Sequence changes in a minibinder against serine acetyltransferase

The target is bacterial serine acetyltransferase: MSQARVSATEPDWARERCHGFWDPSRRLLRSIRRFQSWRAKGIPLRWLKGYWVLQHRFWSAITGADIPLNARVGGGLVLPHPNGIVIHPGAVLGPNCMIFQQVTIGAGGSKPGVPTIGGHVDVGAGAKILGGITIGDHARIGANAVVLIDVPPGATAVGVPARVLAKSADQNSS

The starting binder is: MEHELRRFLEAARAVRENPNEETFDRFFTIALAFFGKYPQMYYDARVIAAIVDVFMIFEKYGEENYGLN

This is the structural model for those sequences.
Amino acid sequence: MSQARVSATEPDWARERCHGFWDPSRRLLRSIRRFQSWRAKGIPLRWLKGYWVLQHRFWSAITGADIPLNARVGGGLVLPHPNGIVIHPGAVLGPNCMIFQQVTIGAGGSKPGVPTIGGHVDVGAGAKILGGITIGDHARIGANAVVLIDVPPGATAVGVPARVLAKSADQNSS
Amino acid sequence: MEHELRRFLEAARAVRENPNEETFDRFFTIALAFFGKYPQMYYDARVIAAIVDVFMIFEKYGEENYGLN
């Protein structure tokens, strides 16, 4: 443990652990995780579908987030302010991402399809990540960025339309 | 809407008094139909209180009886 870095491959499920009952963003994510686990494993309690669907609808209303029950999002997702988040059901996010308020991850970009986002990607408030693009592991997306191009691993993308910031040797030495 | 709200609240009460598979299934069925018709009711204080009660009861019941967490 010589390095304190957030993994891009190993989900930190503790990040999704609810802190008490009234933890709306984590309750929303839990409804998704439990619904998907129920579907995948054939858990024998048929009425559990109704429970997790109701949970998802309730916490979606409370949070103002639009994250579908079939979303393909890796574990350890953090939503500090979930309101206005929209994630297309075809999008893929790796583990340990952080998504702020008013973020859209969806179709309608320069490339056909929807984004594939790696692990440990932090997406600033209001960003739009659109089209069949790839966001590399450990990338950072600036607030209000409109990302229509691929973003390499570890890179930062900012602006409208977003551009990938040049990496400098001074940043690497500090 | 008054009739459907009463039916919803009565189903929640049934869960509080007798938590079991039948009362849970009935509540979830009634609740999903109710909110399908009146989605604005998710913000009503009486409705929130009832839903929170049922969710907390179910979480405990599922954990104790099926190992759900």

All structures and binding outcomes here are computed predictions, not measurements.

Round 1 is V52G, in binder helix 4, where the valine rests against target F21. The predicted result is a setback, so the starting design remains the parent. Glycine hardly reaches F21, and binder E59 trades its salt bridge with target R27 for a hydrogen bond to target Y51. Losing the side chain probably costs both packing and helix stability.

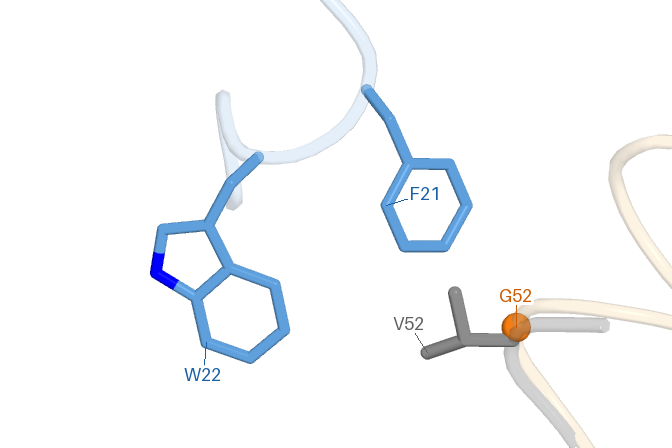
V52G beside target F21 and W22, with the old side chain gray, the new one orange and target residues blue. In every panel, a dashed line is a polar contact in that particular model; the text follows the consensus of the predictions, so the two can differ.

Round 2 is L68Q+N69D, in the binder's tail. L68 grazes target L48, and N69 makes backbone hydrogen bonds to target R30 and R34. The computed binding verdict is unfavorable, and the pair is dropped. Q68 has no steady partner, D69 replaces the hydrogen bonds with a salt bridge to R34, and binder E59 loses target R27. The new charge pair may not repay those losses.

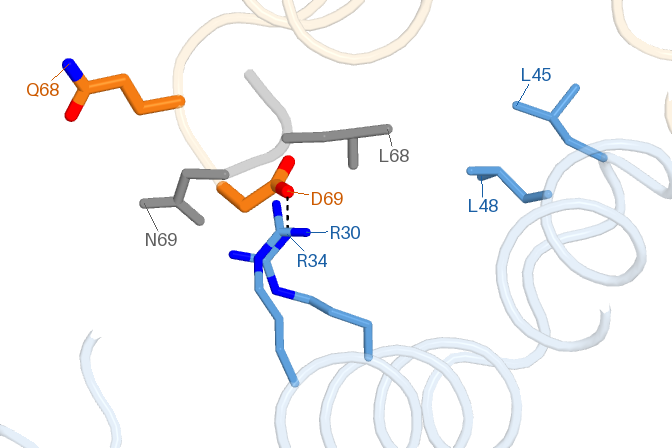
L68Q+N69D with target R30, R34, L45 and L48.

Round 3 is F58A, removing a helix 4 ring that touches target W47, L48 and Y51. Against the parent, it likely wins on binding by a wide margin, and it is carried forward. Alanine still contacts W47 and Y51. Binder F55 gains a backbone hydrogen bond to Y51, and binder Y61 meets W47 as binder D25 and Y66 leave it. The phenylalanine probably crowded the target's two aromatic rings.

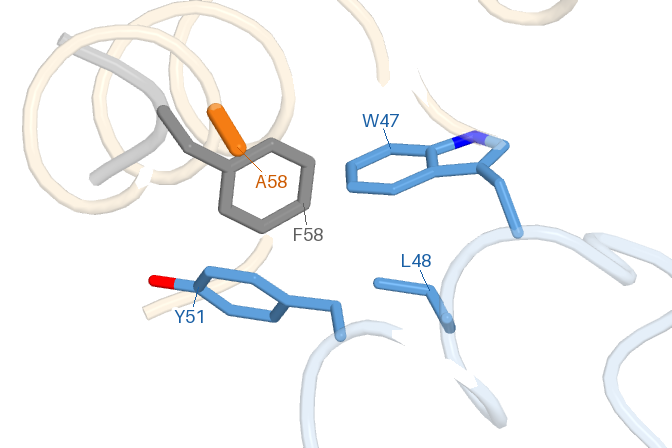
F58A with target W47, L48 and Y51.

Round 4 is F28Y, in helix 2, where the ring lies across target W47, G50, Y51 and L54. The change is predicted to make a far poorer binder and is discarded. Tyrosine loses W47, and binder L32 loses target V53, L54 and R57, although binder F24 and F27 pick up Y51. Making room for the hydroxyl may shift the helix.

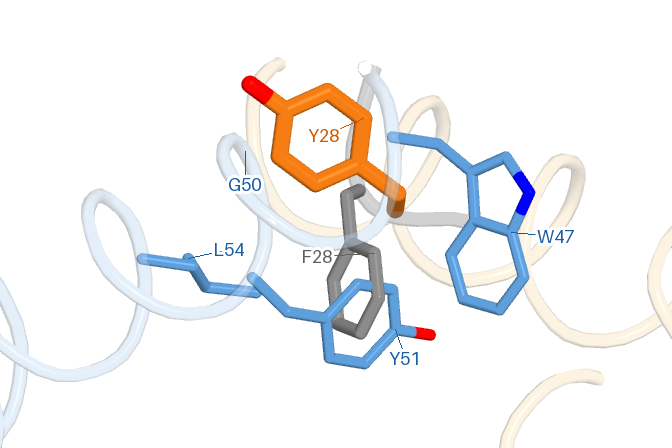
F28Y with target W47, G50, Y51 and L54.

Round 5 is A58S, at the alanine touching target W47 and Y51. In the model this is a neutral change, so alanine stays. Serine keeps both contacts, while the hydrogen bond to Y51 passes from binder F55 to E59. Small size seems to matter more here than polarity.

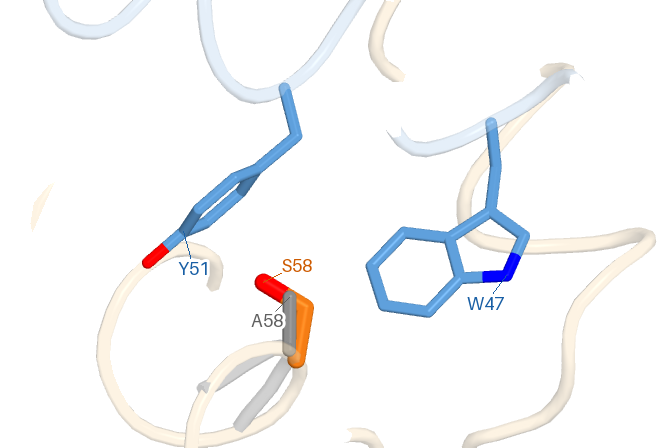
A58S with target W47 and Y51.

Round 6 is L32D, replacing a helix 2 leucine that leans on target V53, L54 and R57. The predicted binding verdict is neutral, and the parent stands. Aspartate gives up that packing for a salt bridge with R57, and binder D25 gains a hydrogen bond to the backbone of target W47. These polar gains may offset the losses, which include binder E59's bridge to target R27.

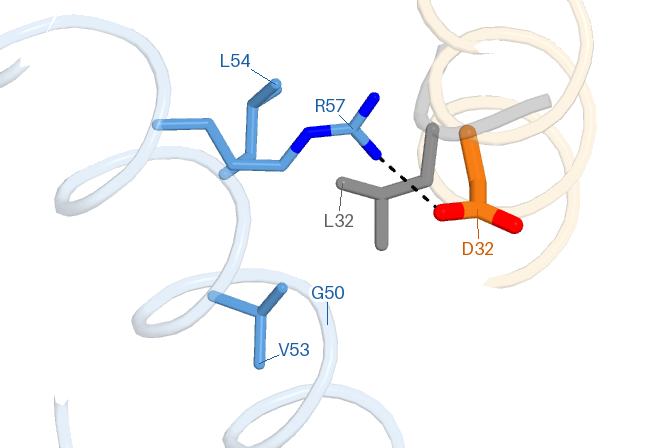
L32D with target G50, V53, L54 and R57.

Round 7 is G36R, at a helix 2 position with no lasting target contact. It likely ties with the parent on binding and is not kept. Arginine finds no partner either, and binder L32 loses target R57. The position appears to lie outside the interface.

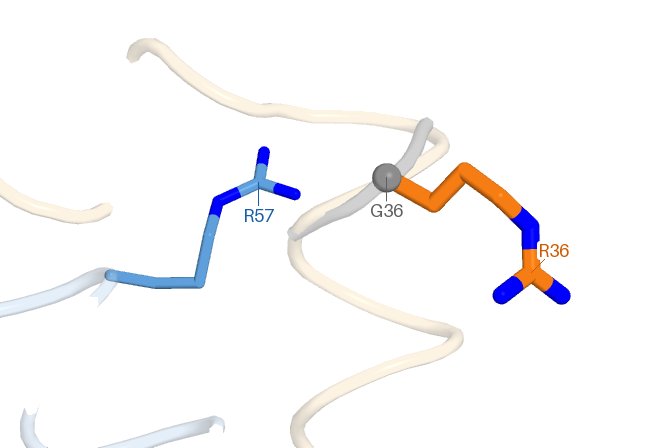
G36R with target R57.

Round 8 is V52S, again at the valine against target F21. The model predicts an equivalent binder, so valine stays. Serine still touches F21, and binder I51 gains target L54. A small side chain apparently suffices where glycine does not, though the two were tried on different parents.

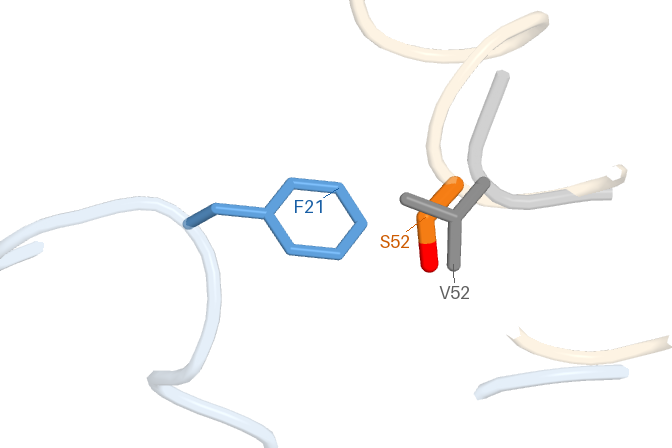
V52S with target F21.

Round 9 is I48R, at a helix 4 isoleucine that contacts target F58. The predicted effect is neutral, leaving the parent unchanged. Arginine holds the same contact, plausibly because its long hydrocarbon stem can stand in for isoleucine.

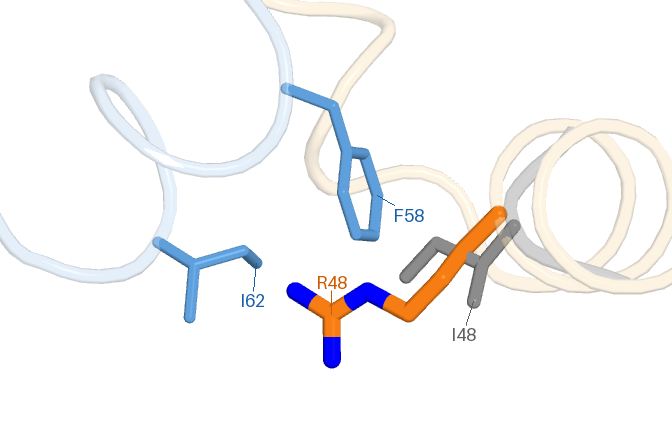
I48R with target F58 and I62.

Round 10 is E21D+M56Q. E21, in helix 2, touches target W47, while M56, in helix 4, touches target F21. The computed binding verdict is favorable, and both changes enter the parent. Both contacts persist, and D21 adds a hydrogen bond to W47. Binder D25 and L32 gain packing against target R46 and G50 respectively, while binder F55 loses its hydrogen bond to target Y51. The shorter acid may be better placed for the tryptophan's ring NH, but neither change is tested alone.

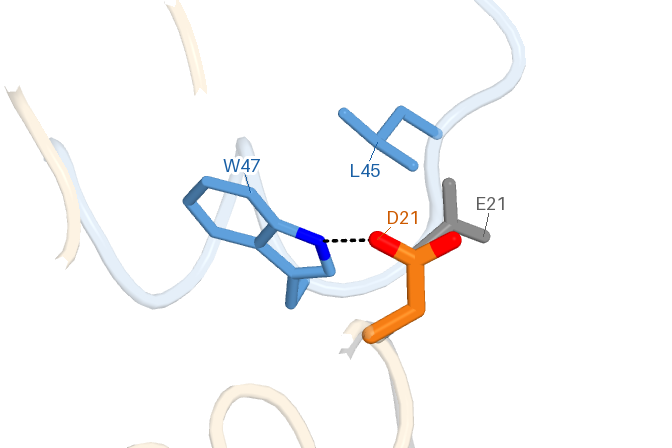
E21D with target L45 and W47.

Round 11 is G62L, at a helix 4 glycine with no regular target partner. It is expected to tie on binding, and glycine is retained. Leucine reaches target W47, L48 and Y51, and binder I48 gains target W22, but binder L68 loses L48. The leucine may partly be trading one contact for another, so a longer contact list need not mean a better design.

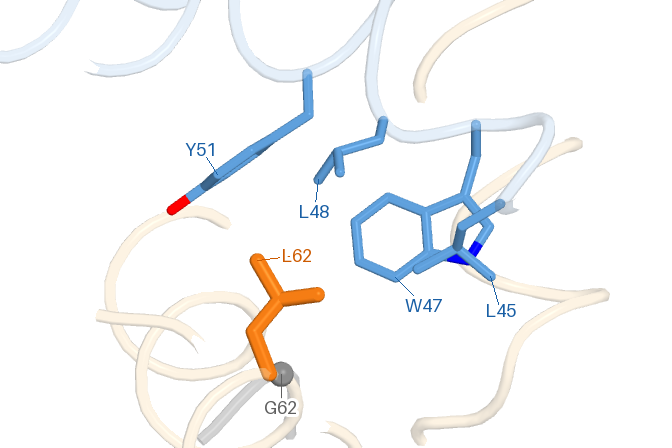
G62L with target L45, W47, L48 and Y51.

Round 12 is F28L+A31G, both in helix 2. F28 covers target W47, G50, Y51 and L54, and A31 also meets L54. The pair makes a far poorer binder in the prediction and is set aside. Leucine keeps the ring's partners, but G31 loses contact, binder D25 loses its salt bridge to target R46, and binder L32 leaves G50. Leucine may fill the site less well, or glycine may loosen the helix; the two effects cannot be separated.

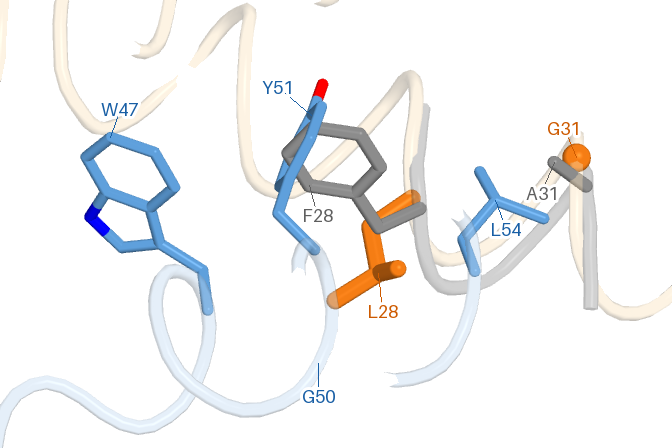
F28L+A31G with target W47, G50, Y51 and L54.

Round 13 is F35L, at a helix 2 ring resting on target L54. The predicted result is an improvement, and this becomes the parent. Leucine only brushes L54, while binder V52 gains target F58. A smaller residue might let helix 4 settle closer, but the contacts do not clearly explain the gain.

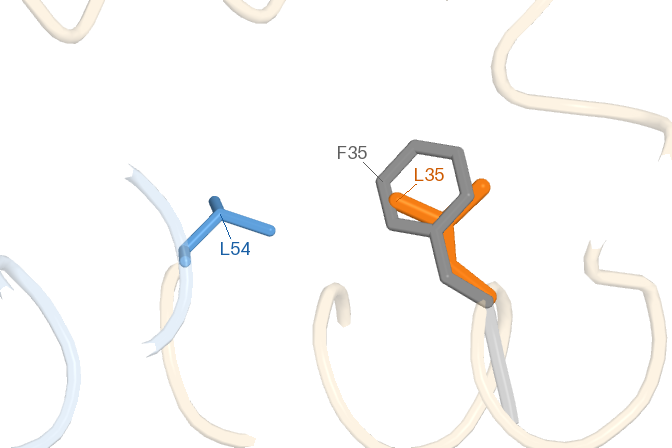
F35L with target L54.

Round 14 is Y42W+I51A. Y42, in helix 3, spans target L54, R57, F58 and A61, and I51, in helix 4, touches that same F58. The modelled binding verdict is unfavorable, so neither is kept. Tryptophan misses A61, and binder Y43 loses its packing and hydrogen bond there. Neither A51 nor binder I48 holds target F58. Thinner coverage of this patch is the likely cause, and either change could be responsible.

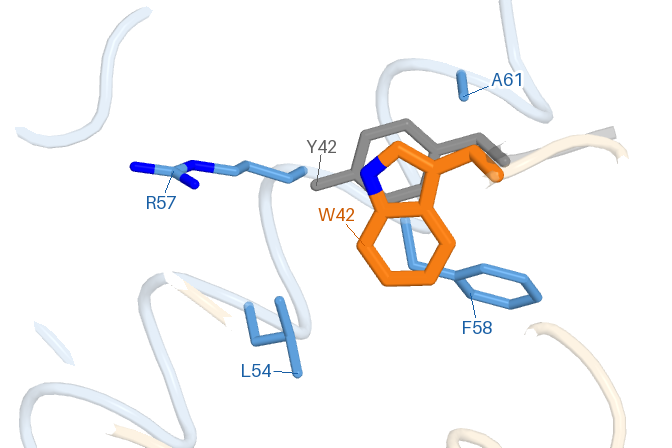
Y42W with target L54, R57, F58 and A61.

Round 15 is D25Y+Q56L. D25, in helix 2, forms a salt bridge with target R46, and Q56 lies against target F21. The pair likely ties on binding, and the parent stands. Tyrosine lies against target R46 and W47, leucine keeps F21, and binder V52 loses target F58. Added packing may roughly balance the lost charge pair.

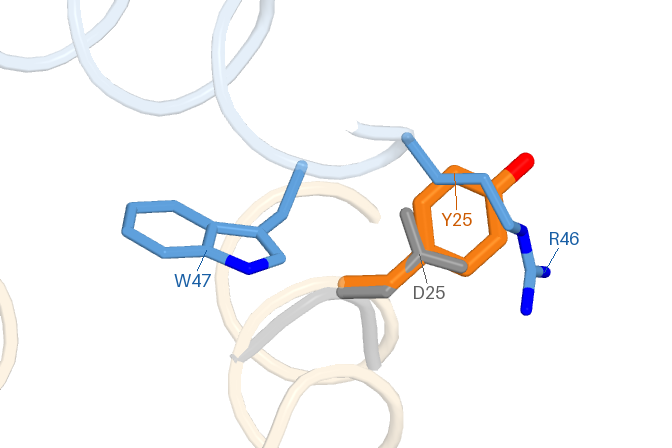
D25Y with target R46 and W47.

The best design carries E21D+F35L+M56Q+F58A and is predicted to bind far better than the start, with a confidently modelled interface: MEHELRRFLEAARAVRENPNDETFDRFFTIALAFLGKYPQMYYDARVIAAIVDVFQIAEKYGEENYGLN

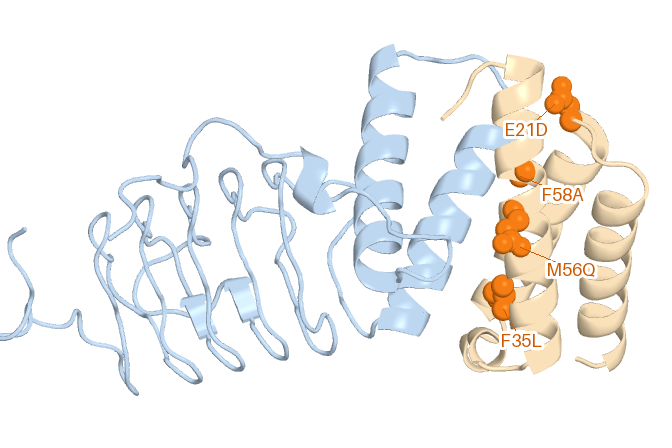
The final complex, with the target pale blue, the binder pale orange and side chains that differ from the start as orange spheres.

The predictions favor a binder that covers target F21, W47, Y51, L54 and F58 with nonpolar side chains without crowding them. Binder F28, Y42 and F55 supply broad aromatic contacts, supported by A31, Y43 and I51. Binder position 58 does best small, and 35 prefers leucine to phenylalanine. Around this core, binder D21 hydrogen bonds to target W47, and binder D25 and E59 pair with target arginines. Binder positions 32, 48 and 52 tolerate polar residues that keep a contact.

On the binder, the predictions argue against phenylalanine at 58, tyrosine at 28 and glycine at 52. They also disfavor F28L+A31G, Y42W+I51A and L68Q+N69D, each judged only as a pair.